# Variants of a minibinder against bacterial mannose-6-phosphate isomerase

The target was a bacterial mannose-6-phosphate isomerase.

Target sequence: MTPIDLAAKLSQFDATWTPHVVADLNGQQVKLAKLEGAFVWHDHADEDELFWVVSGRLRIEFRDAPDAVLGPGQIVVVPRGVEHRPVAEPTAEVVLFEPATTKHTGDVDSERTVRDLPRL

Starting binder sequence: NNTPAGILYKMRMRPQLQRVLAEVEEVLGDMQRNLAEEGPVYADNVVFLQAQRAKVKRKLAALDQ

Here is the predicted structure of the unmutated complex.
Amino acid sequence: MTPIDLAAKLSQFDATWTPHVVADLNGQQVKLAKLEGAFVWHDHADEDELFWVVSGRLRIEFRDAPDAVLGPGQIVVVPRGVEHRPVAEPTAEVVLFEPATTKHTGDVDSERTVRDLPRL
Amino acid sequence: NNTPAGILYKMRMRPQLQRVLAEVEEVLGDMQRNLAEEGPVYADNVVFLQAQRAKVKRKLAALDQ
């Protein structure tokens, strides 16, 4: 097994809000993302999502709970079904940890869509 | 529904959902432009945002029932 250097992987892309898979384990994926400014309110119906701040500052807004404010080395788990809005202030580099996504649409005749997430 | 509580709920929730829809539309437009100009790294974000847009539209439609 070769260690994964997160800083080295983060240096390989500039796209924001675009998760990149760096490892698979137990049917879950370890992903890296660069965040800038505010995203949209959303939830994930079927999976919990871990946010782990590597650098910068991330505030996660919730409808009926206080904001979670994360600095380097801090994590939060957003449970499935919980609406949230990530806001980087002004930027954050994060690890995401969540189940690998399978196709959820009603198109059962399609082969399982290969996730189009880039891998590093 | 038409109860006083139901009317107040619809009055509160419609503007909130309309604001979320506008935000999703804006970010989706940005990602669609990025997909066209910079390539497939943005494709999953476009699919995700399209699904979020549809979800918000369904919530808005449910308020009219």

All structures and effects on binding described here were computed by a structure prediction model, and none was measured in the laboratory.

## The margins of the interface

Trial 1 made the edit V47D in the binder's second helix, where the valine had no steady contact with the target. The edit was predicted to be very harmful, and the starting sequence remained the working design. The variant could not be placed on the target with confidence. Lost contacts did not explain this, although a new charge near the interface may have been costly to shield from water.

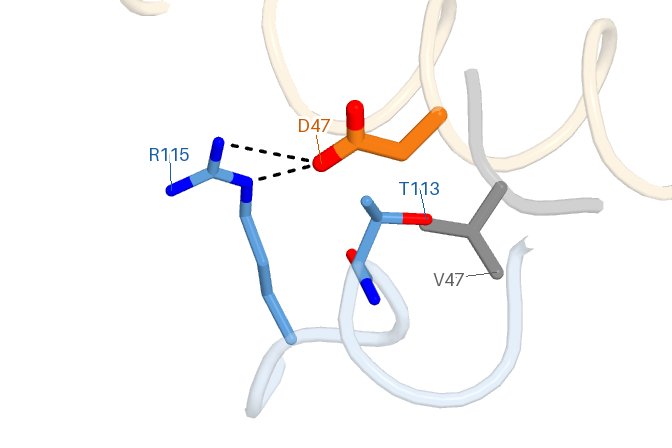
The V47D site, with the old side chain in gray, the new one in orange, and target residues T113 and R115 in blue. Dashes in these pictures mark polar contacts in a single prediction; only those that persist from model to model count as bonds in the text.

In trial 2, N34K replaced a first-helix asparagine that also lacked a steady partner on the target. This was predicted to be very helpful, and the variant became the working design. The new lysine formed a hydrogen bond with target T16, binder Y42 bonded to the backbone of the same residue, and binder V41 met target A15. Binder Q16, V20 and V41 lost their contacts with target R63, W41 and P118, respectively. The long, charged side chain probably reached a loop that asparagine could not, though the wider rearrangement may also have contributed.

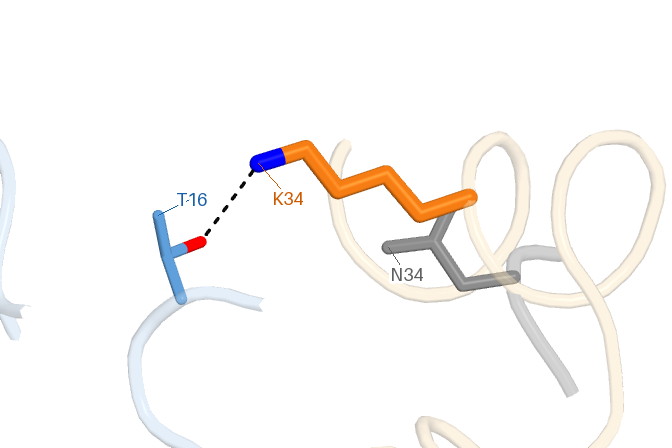
The N34K edit beside target T16.

## The hydrophobic patch at target W17, F39 and V40

Binder V24, in the first helix, rested against target V40, and trial 3 changed it with V24W. The prediction was that this would be very harmful, so valine was retained. No reliable binding arrangement emerged. The large tryptophan ring probably did not fit a space suited to a small, branched side chain.

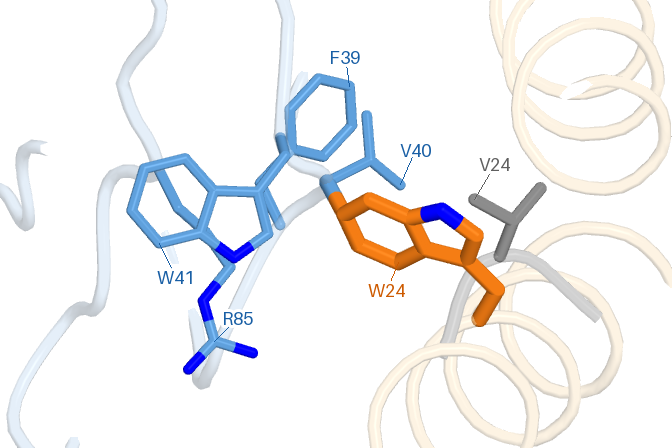
The V24W edit with target F39, V40, W41 and R85.

Trial 4 applied F48L to a second-helix phenylalanine that lay against target F39 and H42. Predicted to be very harmful, the edit was dropped. The binder's position on the target became uncertain. Leucine is hydrophobic but smaller and not flat, which suggested that these target rings favored a broad aromatic partner.

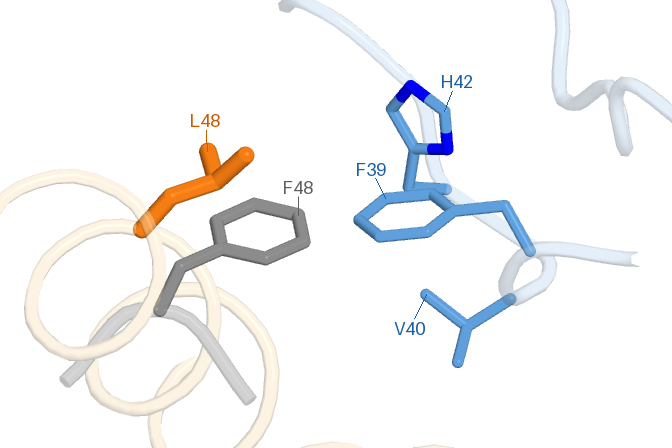
The F48L edit near target F39, V40 and H42.

In trial 5, M31T altered the first-helix methionine that touched target W17. The edit was predicted to be harmful and was not carried forward. Threonine made no steady contact, binder K34 and Y42 lost their hydrogen bonds to target T16, and binder L49 left target V40. Binder Q16, V20 and D44 instead met target R63, W41 and L117, respectively. Threonine was probably too short to reach the tryptophan, and it is also less suited to a helix.

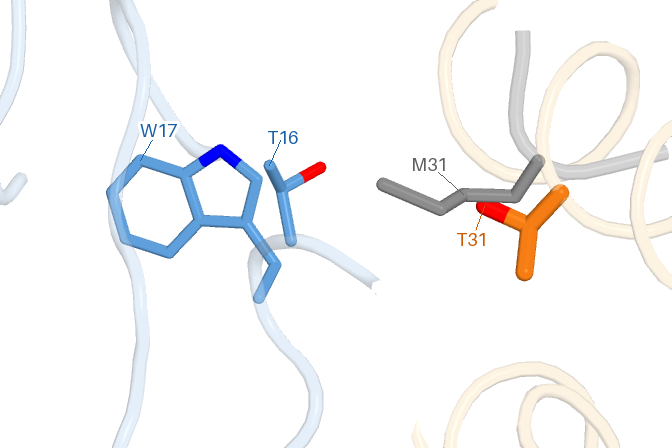
The M31T edit alongside target T16 and W17.

## The target's A15–T18 loop and the surface around F39

Trial 6 introduced K34G at the binder lysine that was hydrogen-bonded to target T16. Glycine was predicted to be very harmful here, and the working design kept its lysine. The model found no dependable placement for the variant. Besides removing the side chain, glycine may have loosened the first helix by making its backbone more flexible.

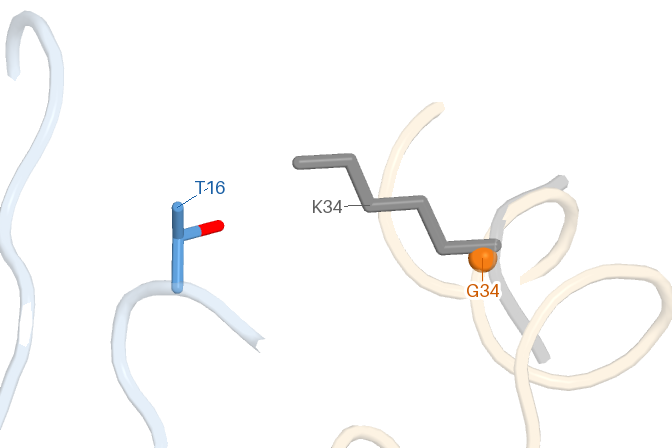
The K34G variant laid onto the earlier design's pose, with target T16.

Binder Y42, in the second helix, touched target A15 and bonded to the backbone of target T16. Its replacement in trial 7, Y42D, was predicted to be very harmful and was set aside. The resulting complex was too uncertain for contacts to be assigned. A short, charged aspartate probably could neither cover the loop as the ring had nor reach the same backbone group.

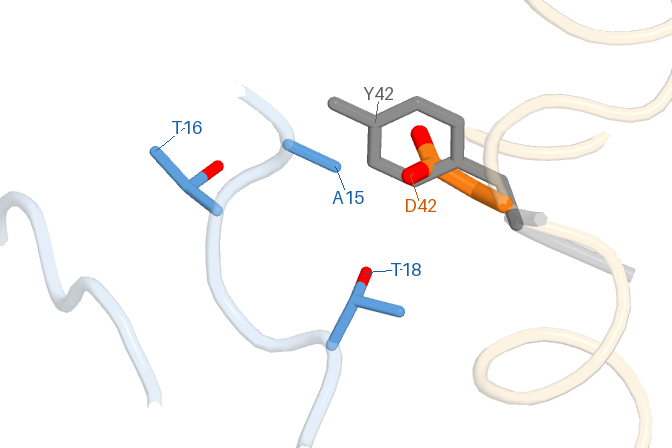
The Y42D edit with target A15, T16 and T18.

With F48T, trial 8 returned to the binder ring that sat against target F39 and H42. The edit was predicted to be very harmful, leaving the working design unchanged. As with leucine, no convincing binding mode appeared. Threonine is small and partly polar, and it probably left much of this aromatic surface uncovered.

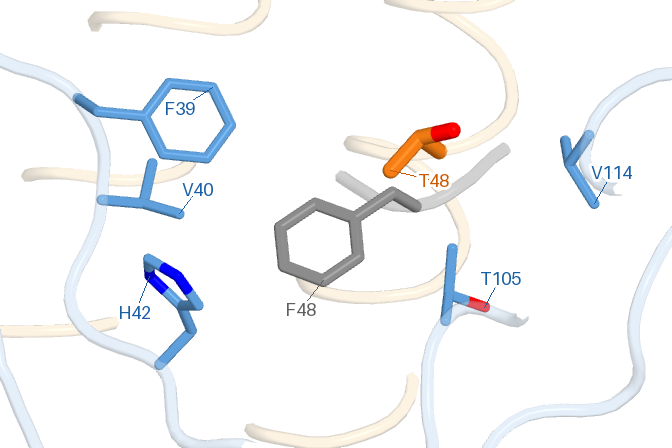
The F48T edit among target F39, V40, H42, T105 and V114.

Trial 9 tested E23A in the first helix, where the glutamate formed a salt bridge with target R85. Alanine was predicted to be very harmful and was not adopted. The model could not settle on a position for the binder. The loss could have reflected the missing charge or the missing length and polarity, since alanine removed these together.

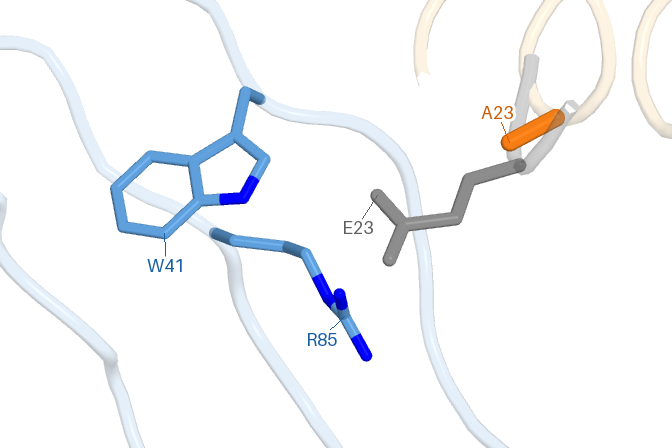
The E23A edit next to target W41 and R85.

In trial 10, V41N changed a second-helix valine that touched target A15. A very harmful effect was predicted, so valine stayed. No trustworthy complex was obtained. Asparagine may have been a poor partner for the methyl group of the target alanine, because its amide needs water or other hydrogen-bonding partners.

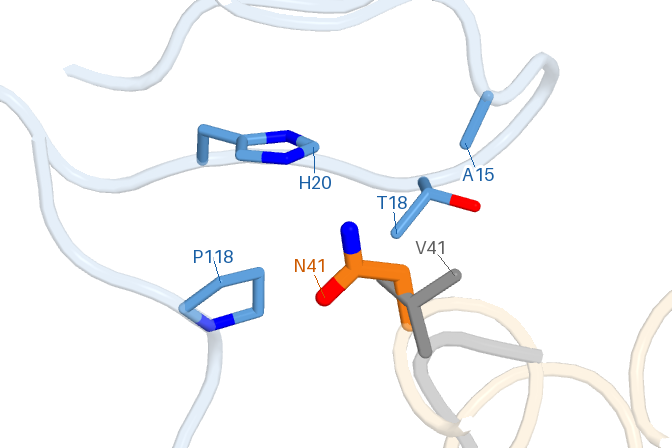
The V41N edit with target A15, T18, H20 and P118.

Trial 11, F48M, put methionine in place of the binder phenylalanine that contacted target F39 and H42. It was predicted to be very harmful and was discarded. Once more the binder had no well-defined placement. Together with the leucine and threonine results, this suggested that the site depended on the flat, rigid ring, which even a long hydrophobic chain could not replace.

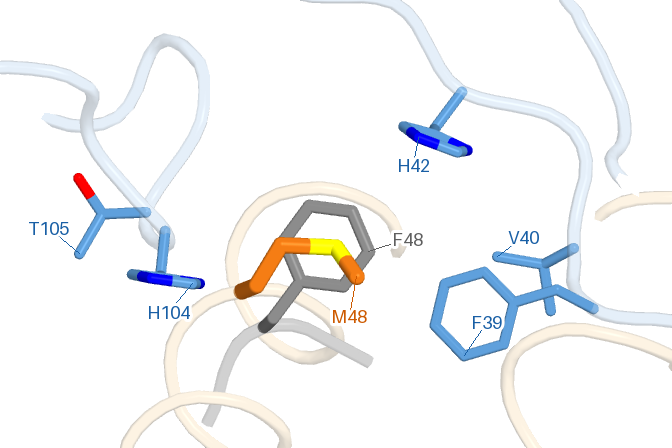
The F48M edit among target F39, V40, H42, H104 and T105.

The edit in trial 12 was Y42F, at the binder tyrosine that touched target A15 and bonded to the backbone of target T16. It was predicted to be harmful, and tyrosine was kept. Phenylalanine lay against target A15 and T18 but made no hydrogen bond. Binder K34 lost its bond to target T16, binder V41 shifted from target A15 to T18, and binder L49 left target F39, while binder Q16 and V20 regained target R63 and W41. The ring apparently preserved a binding mode that aspartate could not, and the hydroxyl probably helped to seat it on the loop.

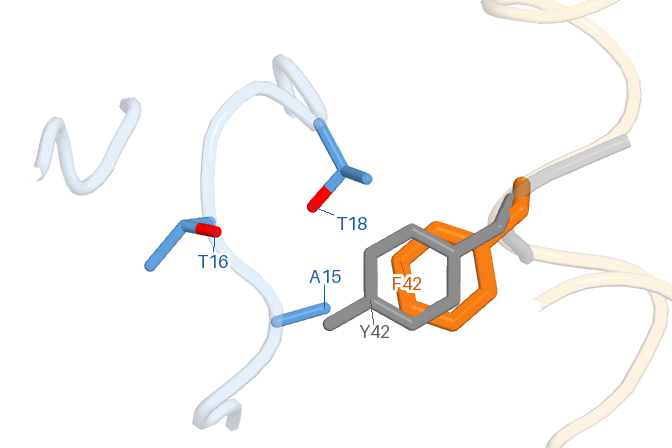
The Y42F edit beside target A15, T16 and T18.

Trial 13 made the edit K34L, again at the binder lysine bonded to target T16. Leucine was predicted to be very harmful, and the working design did not change. The variant's position on the target was unresolved. Because leucine favors helices, backbone flexibility was unlikely to explain both this result and that of glycine. Lysine's reach and charged tip seemed more likely to matter.

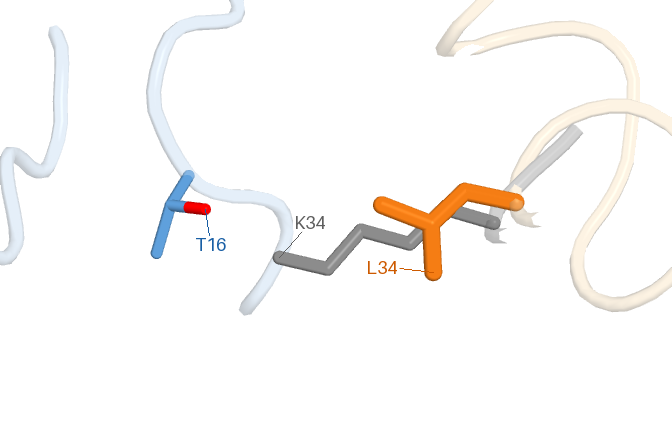
The K34L edit near target T16.

In trial 14, N45V replaced a second-helix asparagine that formed hydrogen bonds with target T18 and the backbone of target W17. The edit was predicted to be helpful and joined N34K in the working design. Valine gave up those bonds and settled against target F39, while binder Y42 gained contact with target T18. Nonpolar contact with the target ring was probably worth more than polar bonds that had to compete with water. Binder K34 and Y42 also lost their hydrogen bonds to target T16, so those bonds alone may not have explained the earlier preference for lysine and tyrosine.

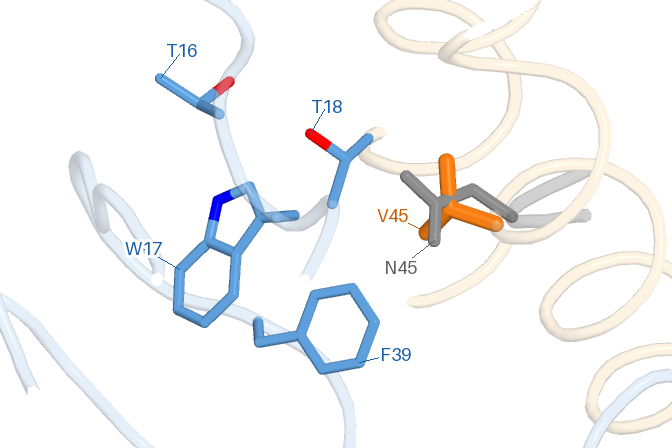
The N45V edit with target T16, W17, T18 and F39.

## The charged residues at target R63, D43 and R85

Binder V20, in the first helix, only grazed target W41 and R63. Trial 15 changed it with V20D, which was predicted to be helpful and was carried into the working design. The aspartate formed a salt bridge with target R63, binder Q16 came back against that arginine, and binder Q52 bonded to the backbone of target W41. The new charge also lay near the like-charged target E83, but the gains apparently outweighed any repulsion.

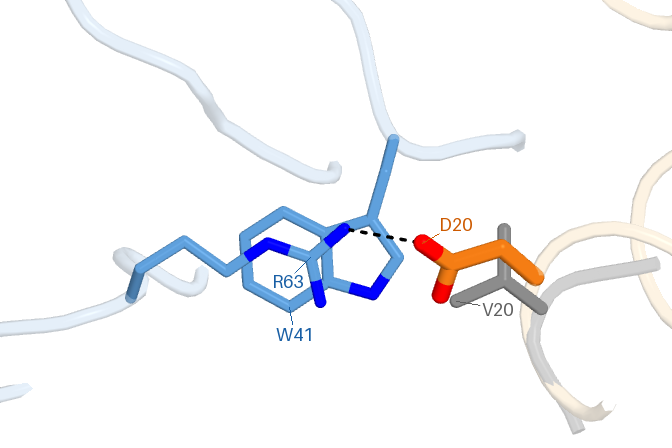
The V20D edit alongside target W41 and R63.

Trial 16 applied K55N to a second-helix lysine that formed a salt bridge with target D43. The edit was predicted to be harmless, with essentially no change, and the working design kept lysine. Asparagine made no steady contact with the target. The salt bridge therefore seemed to add little, as is common for charge pairs exposed to water.

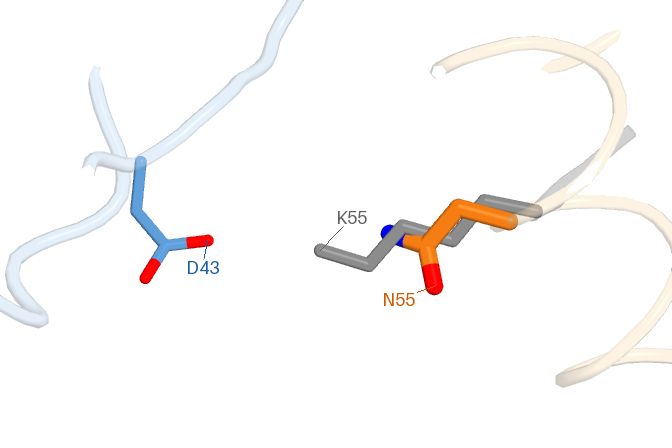
The K55N edit beside target D43.

In trial 17, E23Q revisited the binder glutamate paired with target R85. Glutamine was predicted to be harmless but brought no clear gain, so glutamate stayed. The new side chain made only glancing contact with target V40, W41 and R85, and the salt bridge was gone. Set against the alanine result, this suggested that length or polarity mattered more here than negative charge.

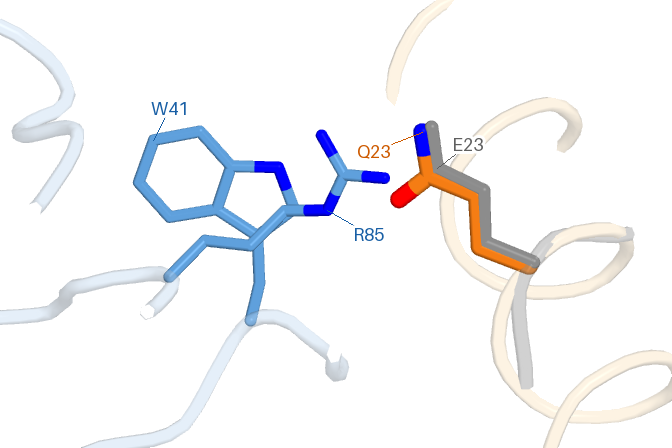
The E23Q edit with target W41 and R85.

## The interface as a whole

The best design in the series carried V20D+N34K+N45V, a combination predicted to be very helpful relative to the start, and its interface was modelled with confidence.

Final binder sequence: NNTPAGILYKMRMRPQLQRDLAEVEEVLGDMQRKLAEEGPVYADVVVFLQAQRAKVKRKLAALDQ

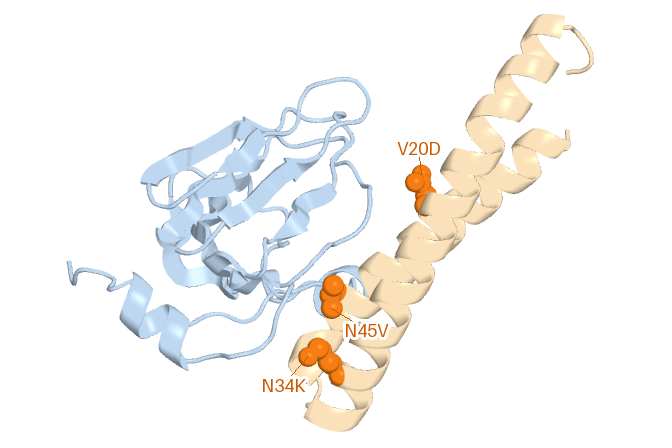
The whole final complex, with the target in pale blue, the binder in pale orange and the side chains that differ from the start as orange spheres.

The predictions favored a binder that covered target W17, F39, V40 and H42 with closely fitting hydrophobic side chains. On the binder, this meant an aromatic ring at position 48, a long methionine at 31 and compact valines at 24 and 45. Binder V27 and L49 shared this surface but were not varied. Along the target's A15–T18 loop, the preferred binder residues were a nonpolar valine at 41, tyrosine at 42 and lysine at 34, although that lysine had no steady contact in the final complex. Opposite the target's arginines, the predictions favored aspartate at binder position 20, facing R63, and a long polar residue at 23, facing R85. Binder position 55 accepted either lysine or asparagine.

The changes to avoid in the binder, according to the same predictions, were nonaromatic residues at 48, a bulky ring at 24, short side chains at 23 or 31, glycine or leucine at 34, a polar amide at 41, loss of the ring or hydroxyl at 42, and aspartate at 47.